Editing a nanobody against a TusA-related sulfurtransferase

The target, a TusA-related sulfurtransferase from Marinicella, possibly one domain of the protein: MAMNKQTTHHIDATDLLCPVPLMMLKQAMQALSPAEQLTILVTDVHAELDFEIWCERFGHGLELTRVNDHSWLFTVTKGKAQ

The starting nanobody: QVKLQESGGGLVQPGGSLRLSCASSVPDFRNYGFGWYRQAPGKQRELVAGILWDGDIFYADSVKGRFTISRDDAKNTVFLQMNSLTTEDTAVYYCNAVLVRGFSATQYWGQGTQVTVSS

Predicted complex (target, then binder):
């Protein structure tokens, strides 16, 4: 069955350079409750490291869920508040 | 309507310094992230330094310890202090402003200022 749109959001950050994809992820995560997810698609090779560092620091889940030619799709899961 | 205007570029000898400025007319300046990017002939545009609305600062590895980005929210201006310049720093430097709302971003770019490091 299709997921509820209200609980899944997608960020298209293709063709954006460091640190813009992380800026978008940071802002979008403020709107999520714990356990909610979003996806973010990037083409910048630095994005994975930026996301790993930030997600580890703030307790969020990060999973690379699709690799295509020159693009990477991440699923990010909101961790516990504070 | 939004304008970013770079200044402070020019010709400088290796080992010298320059200070770039970016005057901005963006509304609500404090809510923007800003960056300096550069592009040398035949190369892709690359990040030099970024400063986000939350205070996070980013530098390219090639400029760490030599360049300093800063912002003056009262004057709507972003700066790049460039020390210990080498010929590899020769490029057009562009100011960039980013506003993120919801799940999208709006970017503005300046026209660029030339920095030439040559003896």
């Amino acid at each position: 069955m299709a997921m509820n749109k209200q609980t899944t959001h997608h960020i298209d950050a293709t063709d954006l350079l460091c640190p813009v994809p992380l800026m978008m992820l940071k802002q979008a995560m403020q709107a999520l409750s714990p356990a909610e997810q979003l996806t973010i698609l990037v083409t910048d090779v630095h994005a994975e490291l930026d996301f790993e560092i930030w997600c580890e620091r703030f307790g969020h889940g990060l999973e690379l869920t699709r690799v295509n030619d020159h693009s990477w799709l991440f699923t990010v899961t909101k961790g516990k508040a504070q | 309507q939004v304008k970013l205007q770079e200044s402070g570029g020019g010709l400088v000898q290796p080992g010298g310094s320059l200070r770039l400025s970016c005057a901005s007319s963006v509304p609500d300046f404090r809510n923007y992230g800003f960056g300096w990017y550069r592009q040398a002939p035949g190369k892709q545009r690359e990040l030099v330094a970024g400063i986000l609305w939350d205070g996070d600062i980013f530098y390219a590895d090639s400029v760490k310890g030599r360049f300093t980005i800063s912002r003056d929210d009262a004057k709507n201006t972003v700066f790049l202090q460039m020390n210990s310049l080498t010929t590899e720093d020769t490029a057009v430097y562009y100011c960039n402003a980013v506003l993120v709302r919801g799940f999208s971003a709006t970017q503005y770019w300046g026209q660029g200022t030339q920095v030439t490091v040559s003896s």

The site takes in the target's strand residues H9 to D12, a loop from D15 to P19, and a helical stretch from V20 to A28. Numbering runs sequentially along each chain, with no antibody scheme. Every structure and change in binding here is computed, and none is measured. Each mutant carries one edit to the nanobody and is compared with the parent, the best design so far.

What does R to V at position 101 do, given that this CDR3 arginine has no lasting contact with the target? Computed binding goes up, and the mutant becomes the parent. Valine makes no lasting contact either, so the interface does not explain the gain.

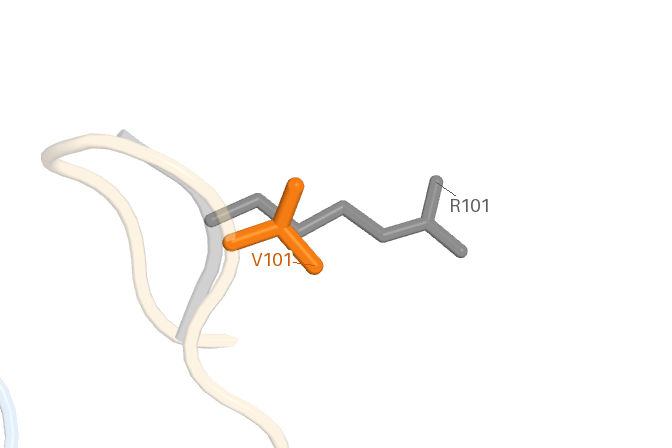
R to V at position 101, with no target residue in range; close-ups show the old side chain gray, the new one orange and any target residues blue. Each close-up shows one of several predicted models, with close polar atoms joined by dashes; the text follows the consensus of the predictions, so the two can differ.

How about F to Y at position 103, where the CDR3 ring lies against the target's H9, I11 and A28? The calculation favors it, and the edit is kept. Tyrosine preserves those contacts and adds a hydrogen bond to H9, which may contribute to the gain.

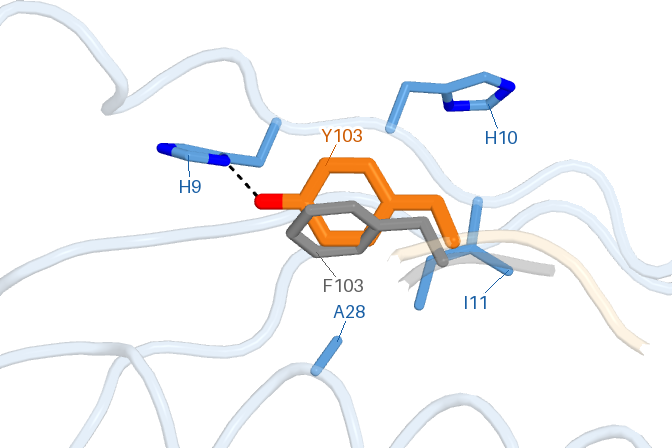
F to Y at position 103, with target H9, I11 and A28.

What happens with Y to L at position 103, replacing that ring and its hydrogen bond? The prediction is about level, and tyrosine stays. Leucine touches only the target's H9, so neither ring nor bond seems essential, and the bond is at best a partial explanation of tyrosine's edge over phenylalanine.

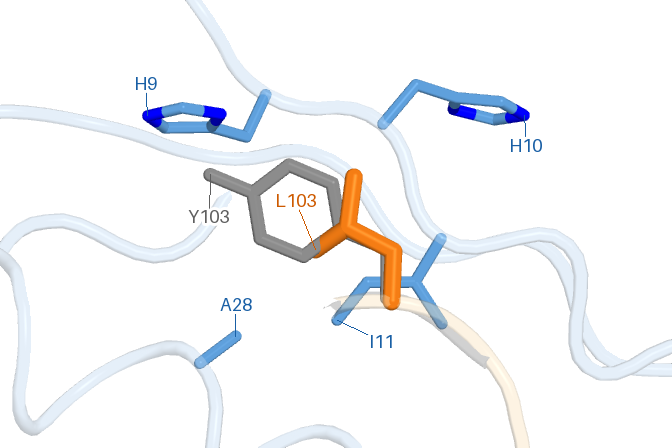
Y to L at position 103, with target H9, H10, I11 and A28.

Where does Q to F at position 107 lead, when this CDR3 glutamine only grazes the target's L16 and V20? The mutant ranks far lower. Phenylalanine settles against both and nanobody W53 reaches target Q27, but framework Y37 loses its packing with target L17. Hydrophobic bulk here may disturb the fit along the target's loop.

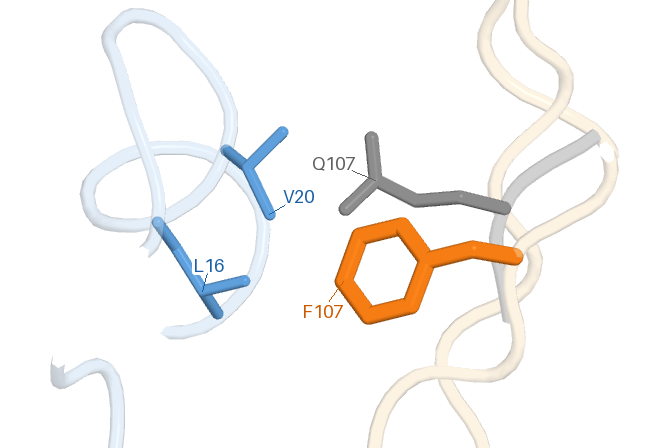
Q to F at position 107, with target L16 and V20.

What follows from D to S at position 54, a CDR2 aspartate salt-bridged to the target's K26? Computed binding goes down. Serine makes no lasting contact, and nanobody D56 loses its own bridge to K26. Other contacts rearrange, with Y103 gaining a backbone hydrogen bond to target D12, but apparently these do not make up for the lost charge pairs.

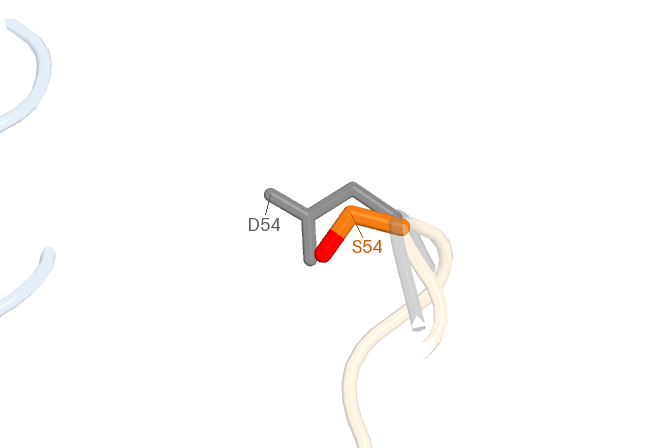
D to S at position 54, with the old binder laid onto the new pose and no target residue in range.

And L to K at position 52, where the CDR2 leucine rests on the target's M23 and K26? This is predicted to destabilize the complex severely. Lysine still touches M23, but nanobody D54 and D56 both lose K26, and framework L47 loses target C18. A positive charge beside the target's lysine probably repels it or competes for the aspartates.

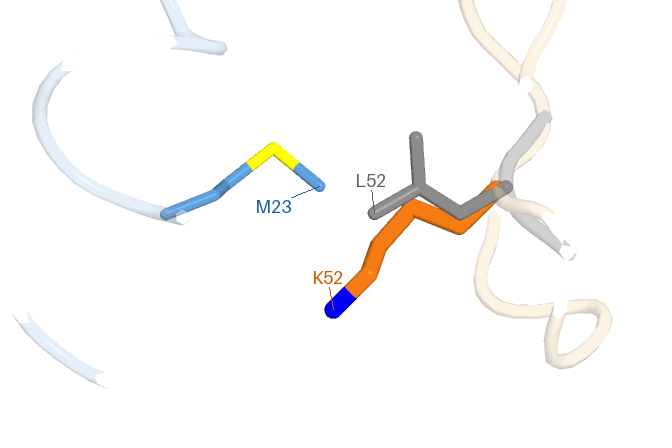
L to K at position 52, with target M23 and the old binder laid onto the new pose.

What of D to G at position 56, the other CDR2 aspartate paired with target K26? It comes out far behind in the prediction. Glycine has no lasting contact and the nanobody repositions, losing the D54 bridge, F58's contact with target L22 and V98's with target M23. In this parent, the aspartates seem to anchor CDR2 together.

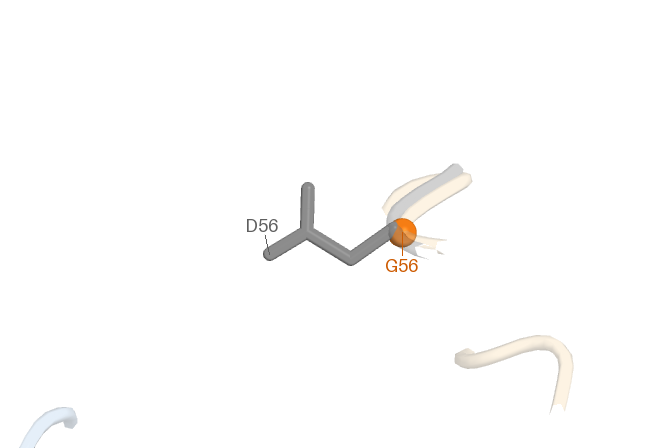
D to G at position 56, with the old binder laid onto the new pose and no target residue in range.

How does A to M at position 105 fare, where the CDR3 alanine sits against target M24? Computed binding hardly moves, and alanine stays. Methionine reaches target L16 as well as M24, so there appears to be room here, but little reward for filling it.

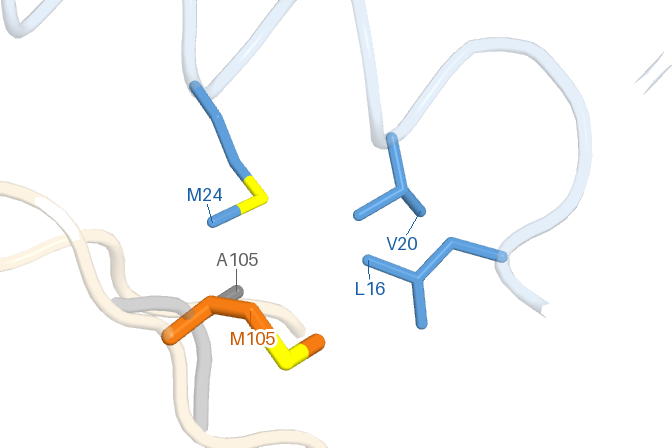
A to M at position 105, with target L16, V20 and M24.

What comes of G to Y at position 33, a CDR1 glycine that just brushes target M23? The mutant ranks higher and becomes the parent. Tyrosine lies against the target's P19 and V20, and the nanobody settles into a different position. Its R45 now meets target L17, V98 meets L16, and Y103 meets H10, while W53 leaves M23 and the salt bridges to K26 disappear. The new packing seems to outweigh those bridges, though so much moves that the ring's own share is uncertain.

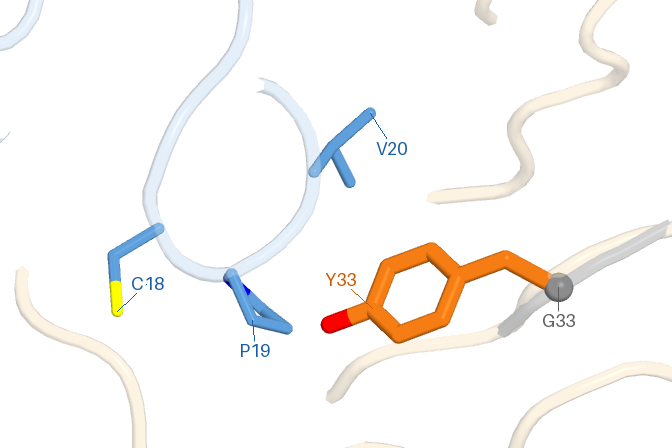
G to Y at position 33, with target C18, P19 and V20 and the old binder laid onto the new pose.

What about Y to E at position 33, replacing the ring that covers target P19 and V20? The calculation strongly disfavors it. Glutamate only skims the target's V20 and Q27, and nanobody A105 loses target L16. This nonpolar patch likely suits a broad ring much better than a charge that prefers water.

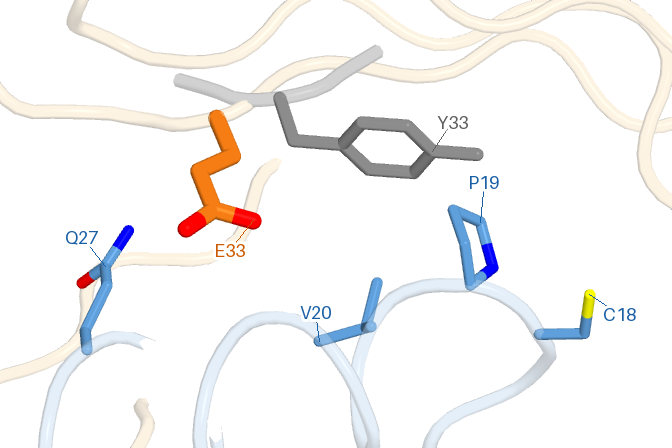
Y to E at position 33, with target C18, P19, V20 and Q27.

What is the effect of S to H at position 104, a CDR3 serine in faint contact with target D12 and M24? The two rank about equally, and serine stays. Histidine merely grazes M24, and the backbone hydrogen bond between nanobody Y103 and target D12 is lost at little apparent cost.

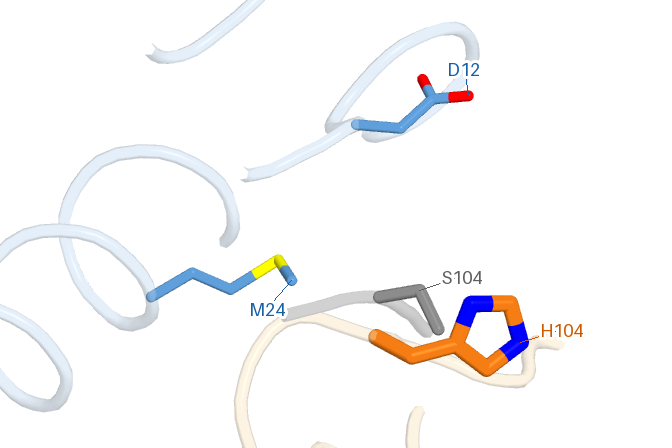
S to H at position 104, with target D12 and M24.

How does A to Y at position 105 turn out, now that the alanine touches both target L16 and M24? The prediction is essentially unchanged, so the parent stands. Tyrosine keeps both contacts, reaches target A13 and hydrogen-bonds to the backbone of target T14. As with methionine, added contact does not translate into better computed binding.

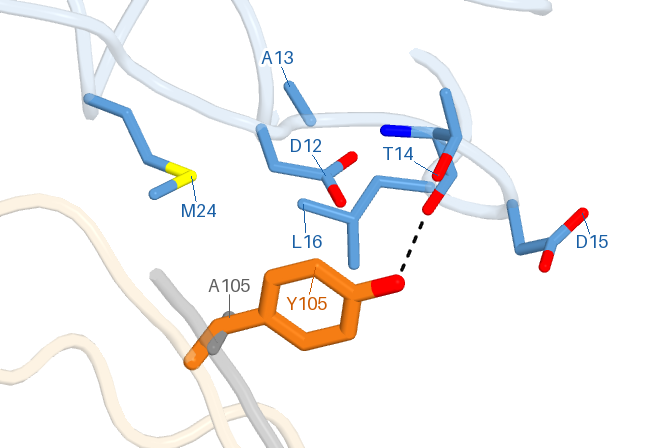
A to Y at position 105, with target D12 to L16 and M24.

What does Q to L at position 107 bring, when glutamine in this parent touches target L16 and hydrogen-bonds to the backbone of target D15? Computed binding falls sharply. Leucine keeps L16 but cannot form the bond, and framework R45 loses target L17. Both hydrophobic replacements here have cost a framework contact with L17, suggesting that glutamine helps seat the nanobody along this loop.

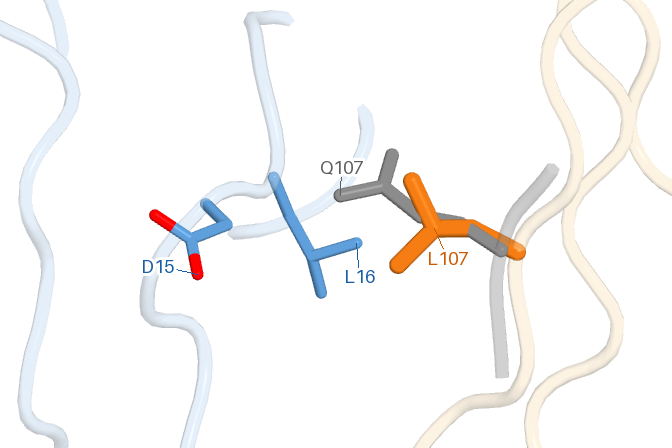
Q to L at position 107, with target D15 and L16.

And V to L at position 98, where the CDR3 valine nestles against target L16 and V20? The mutant comes out far behind in the prediction. The calculation cannot place it on the target reliably, so its contacts are unknown. Perhaps the longer side chain overfills a tight space.

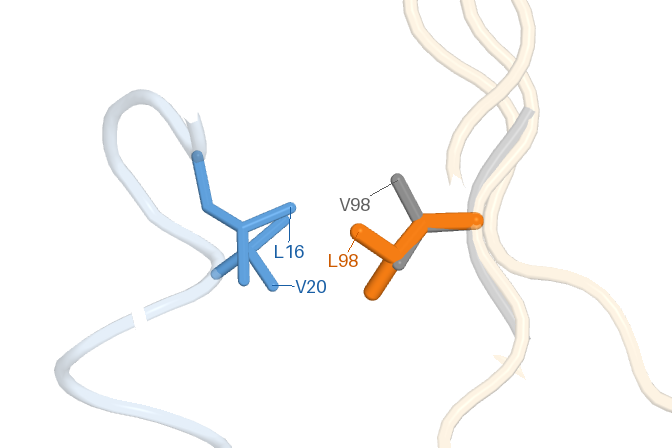
V to L at position 98, with target L16 and V20 and the mutant laid onto the earlier design's pose.

What happens with L to D at position 52, where the leucine now touches only target M23? The edit is predicted to stabilize the complex and is carried forward. Aspartate keeps that contact, while nanobody Y33 and W53 also close onto M23, which may explain the gain. A preference for negative charge near target K26 would fit the earlier lysine result too, but no salt bridge appears.

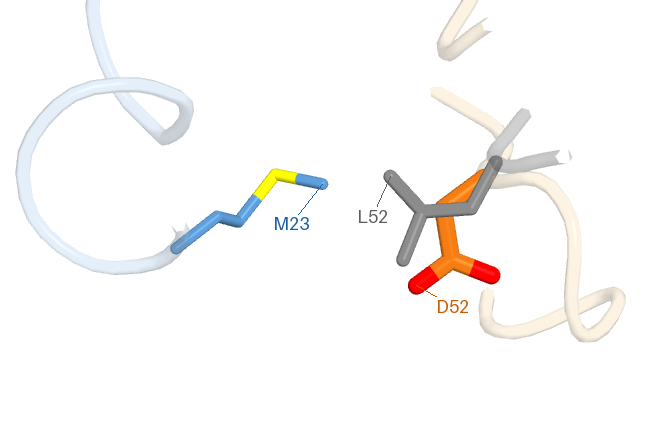
L to D at position 52, with target M23.

How does Y to L at position 103 fare in this parent, where tyrosine hydrogen-bonds to target H9 and touches H9, H10, I11 and A28? The ranking is again about even, and tyrosine stays. Leucine gives up the bond and A28 but covers H9 to I11, which appears to be enough.

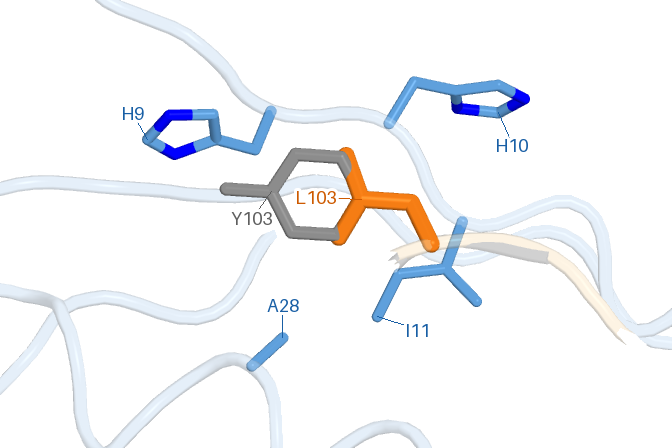
Y to L at position 103, with target H9, H10, I11 and A28.

What about S to T at position 104, with the serine just skimming target M24? Computed binding holds roughly steady, and serine remains. Threonine touches M24 just as lightly, and nanobody A105 loses target L16. This side chain seems peripheral to the interface.

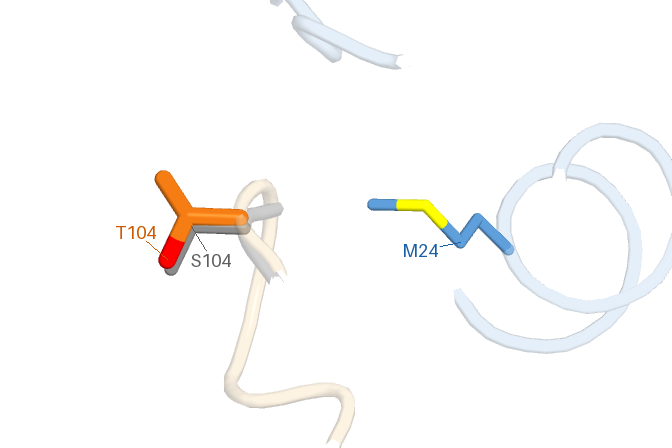
S to T at position 104, with target M24.

The best design carries R to V at position 101, F to Y at 103, G to Y at 33 and L to D at 52. It ranks far above the start in computed binding, and its interface is predicted with confidence.

Its sequence: QVKLQESGGGLVQPGGSLRLSCASSVPDFRNYYFGWYRQAPGKQRELVAGIDWDGDIFYADSVKGRFTISRDDAKNTVFLQMNSLTTEDTAVYYCNAVLVVGYSATQYWGQGTQVTVSS

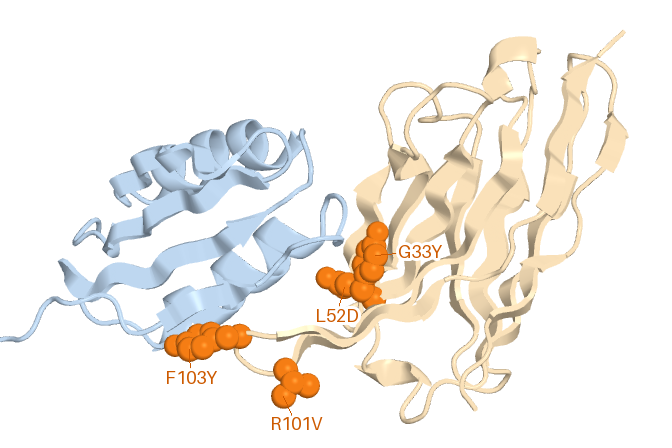
The final complex, with the target pale blue, the nanobody pale orange and side chains that differ from the start as orange spheres.

So what does this target want? The predictions favor covering its nonpolar surface from L16 to M24. An aromatic ring at nanobody position 33 spans target P19, V20 and M23, with valines at 98 and 100 against V20 and M24. Nanobody Y37, R45 and W109 gather around target L17, L47 and F58 meet P19, and D52 and W53 meet M23. Along the target's loop, Y37 bonds to the C18 backbone and Q107 to the D15 backbone. Against the target's strand, position 103 takes tyrosine or leucine about equally. Away from the contacts, valine is favored over arginine at 101.

The predictions argue against glutamate at 33, lysine at 52, leucine at 98 and large hydrophobic residues at 107, and they offer nothing for enlarging 104 or 105. They also favor keeping the aspartates at 54 and 56 when these pair with target K26, although the final pose does without those bridges.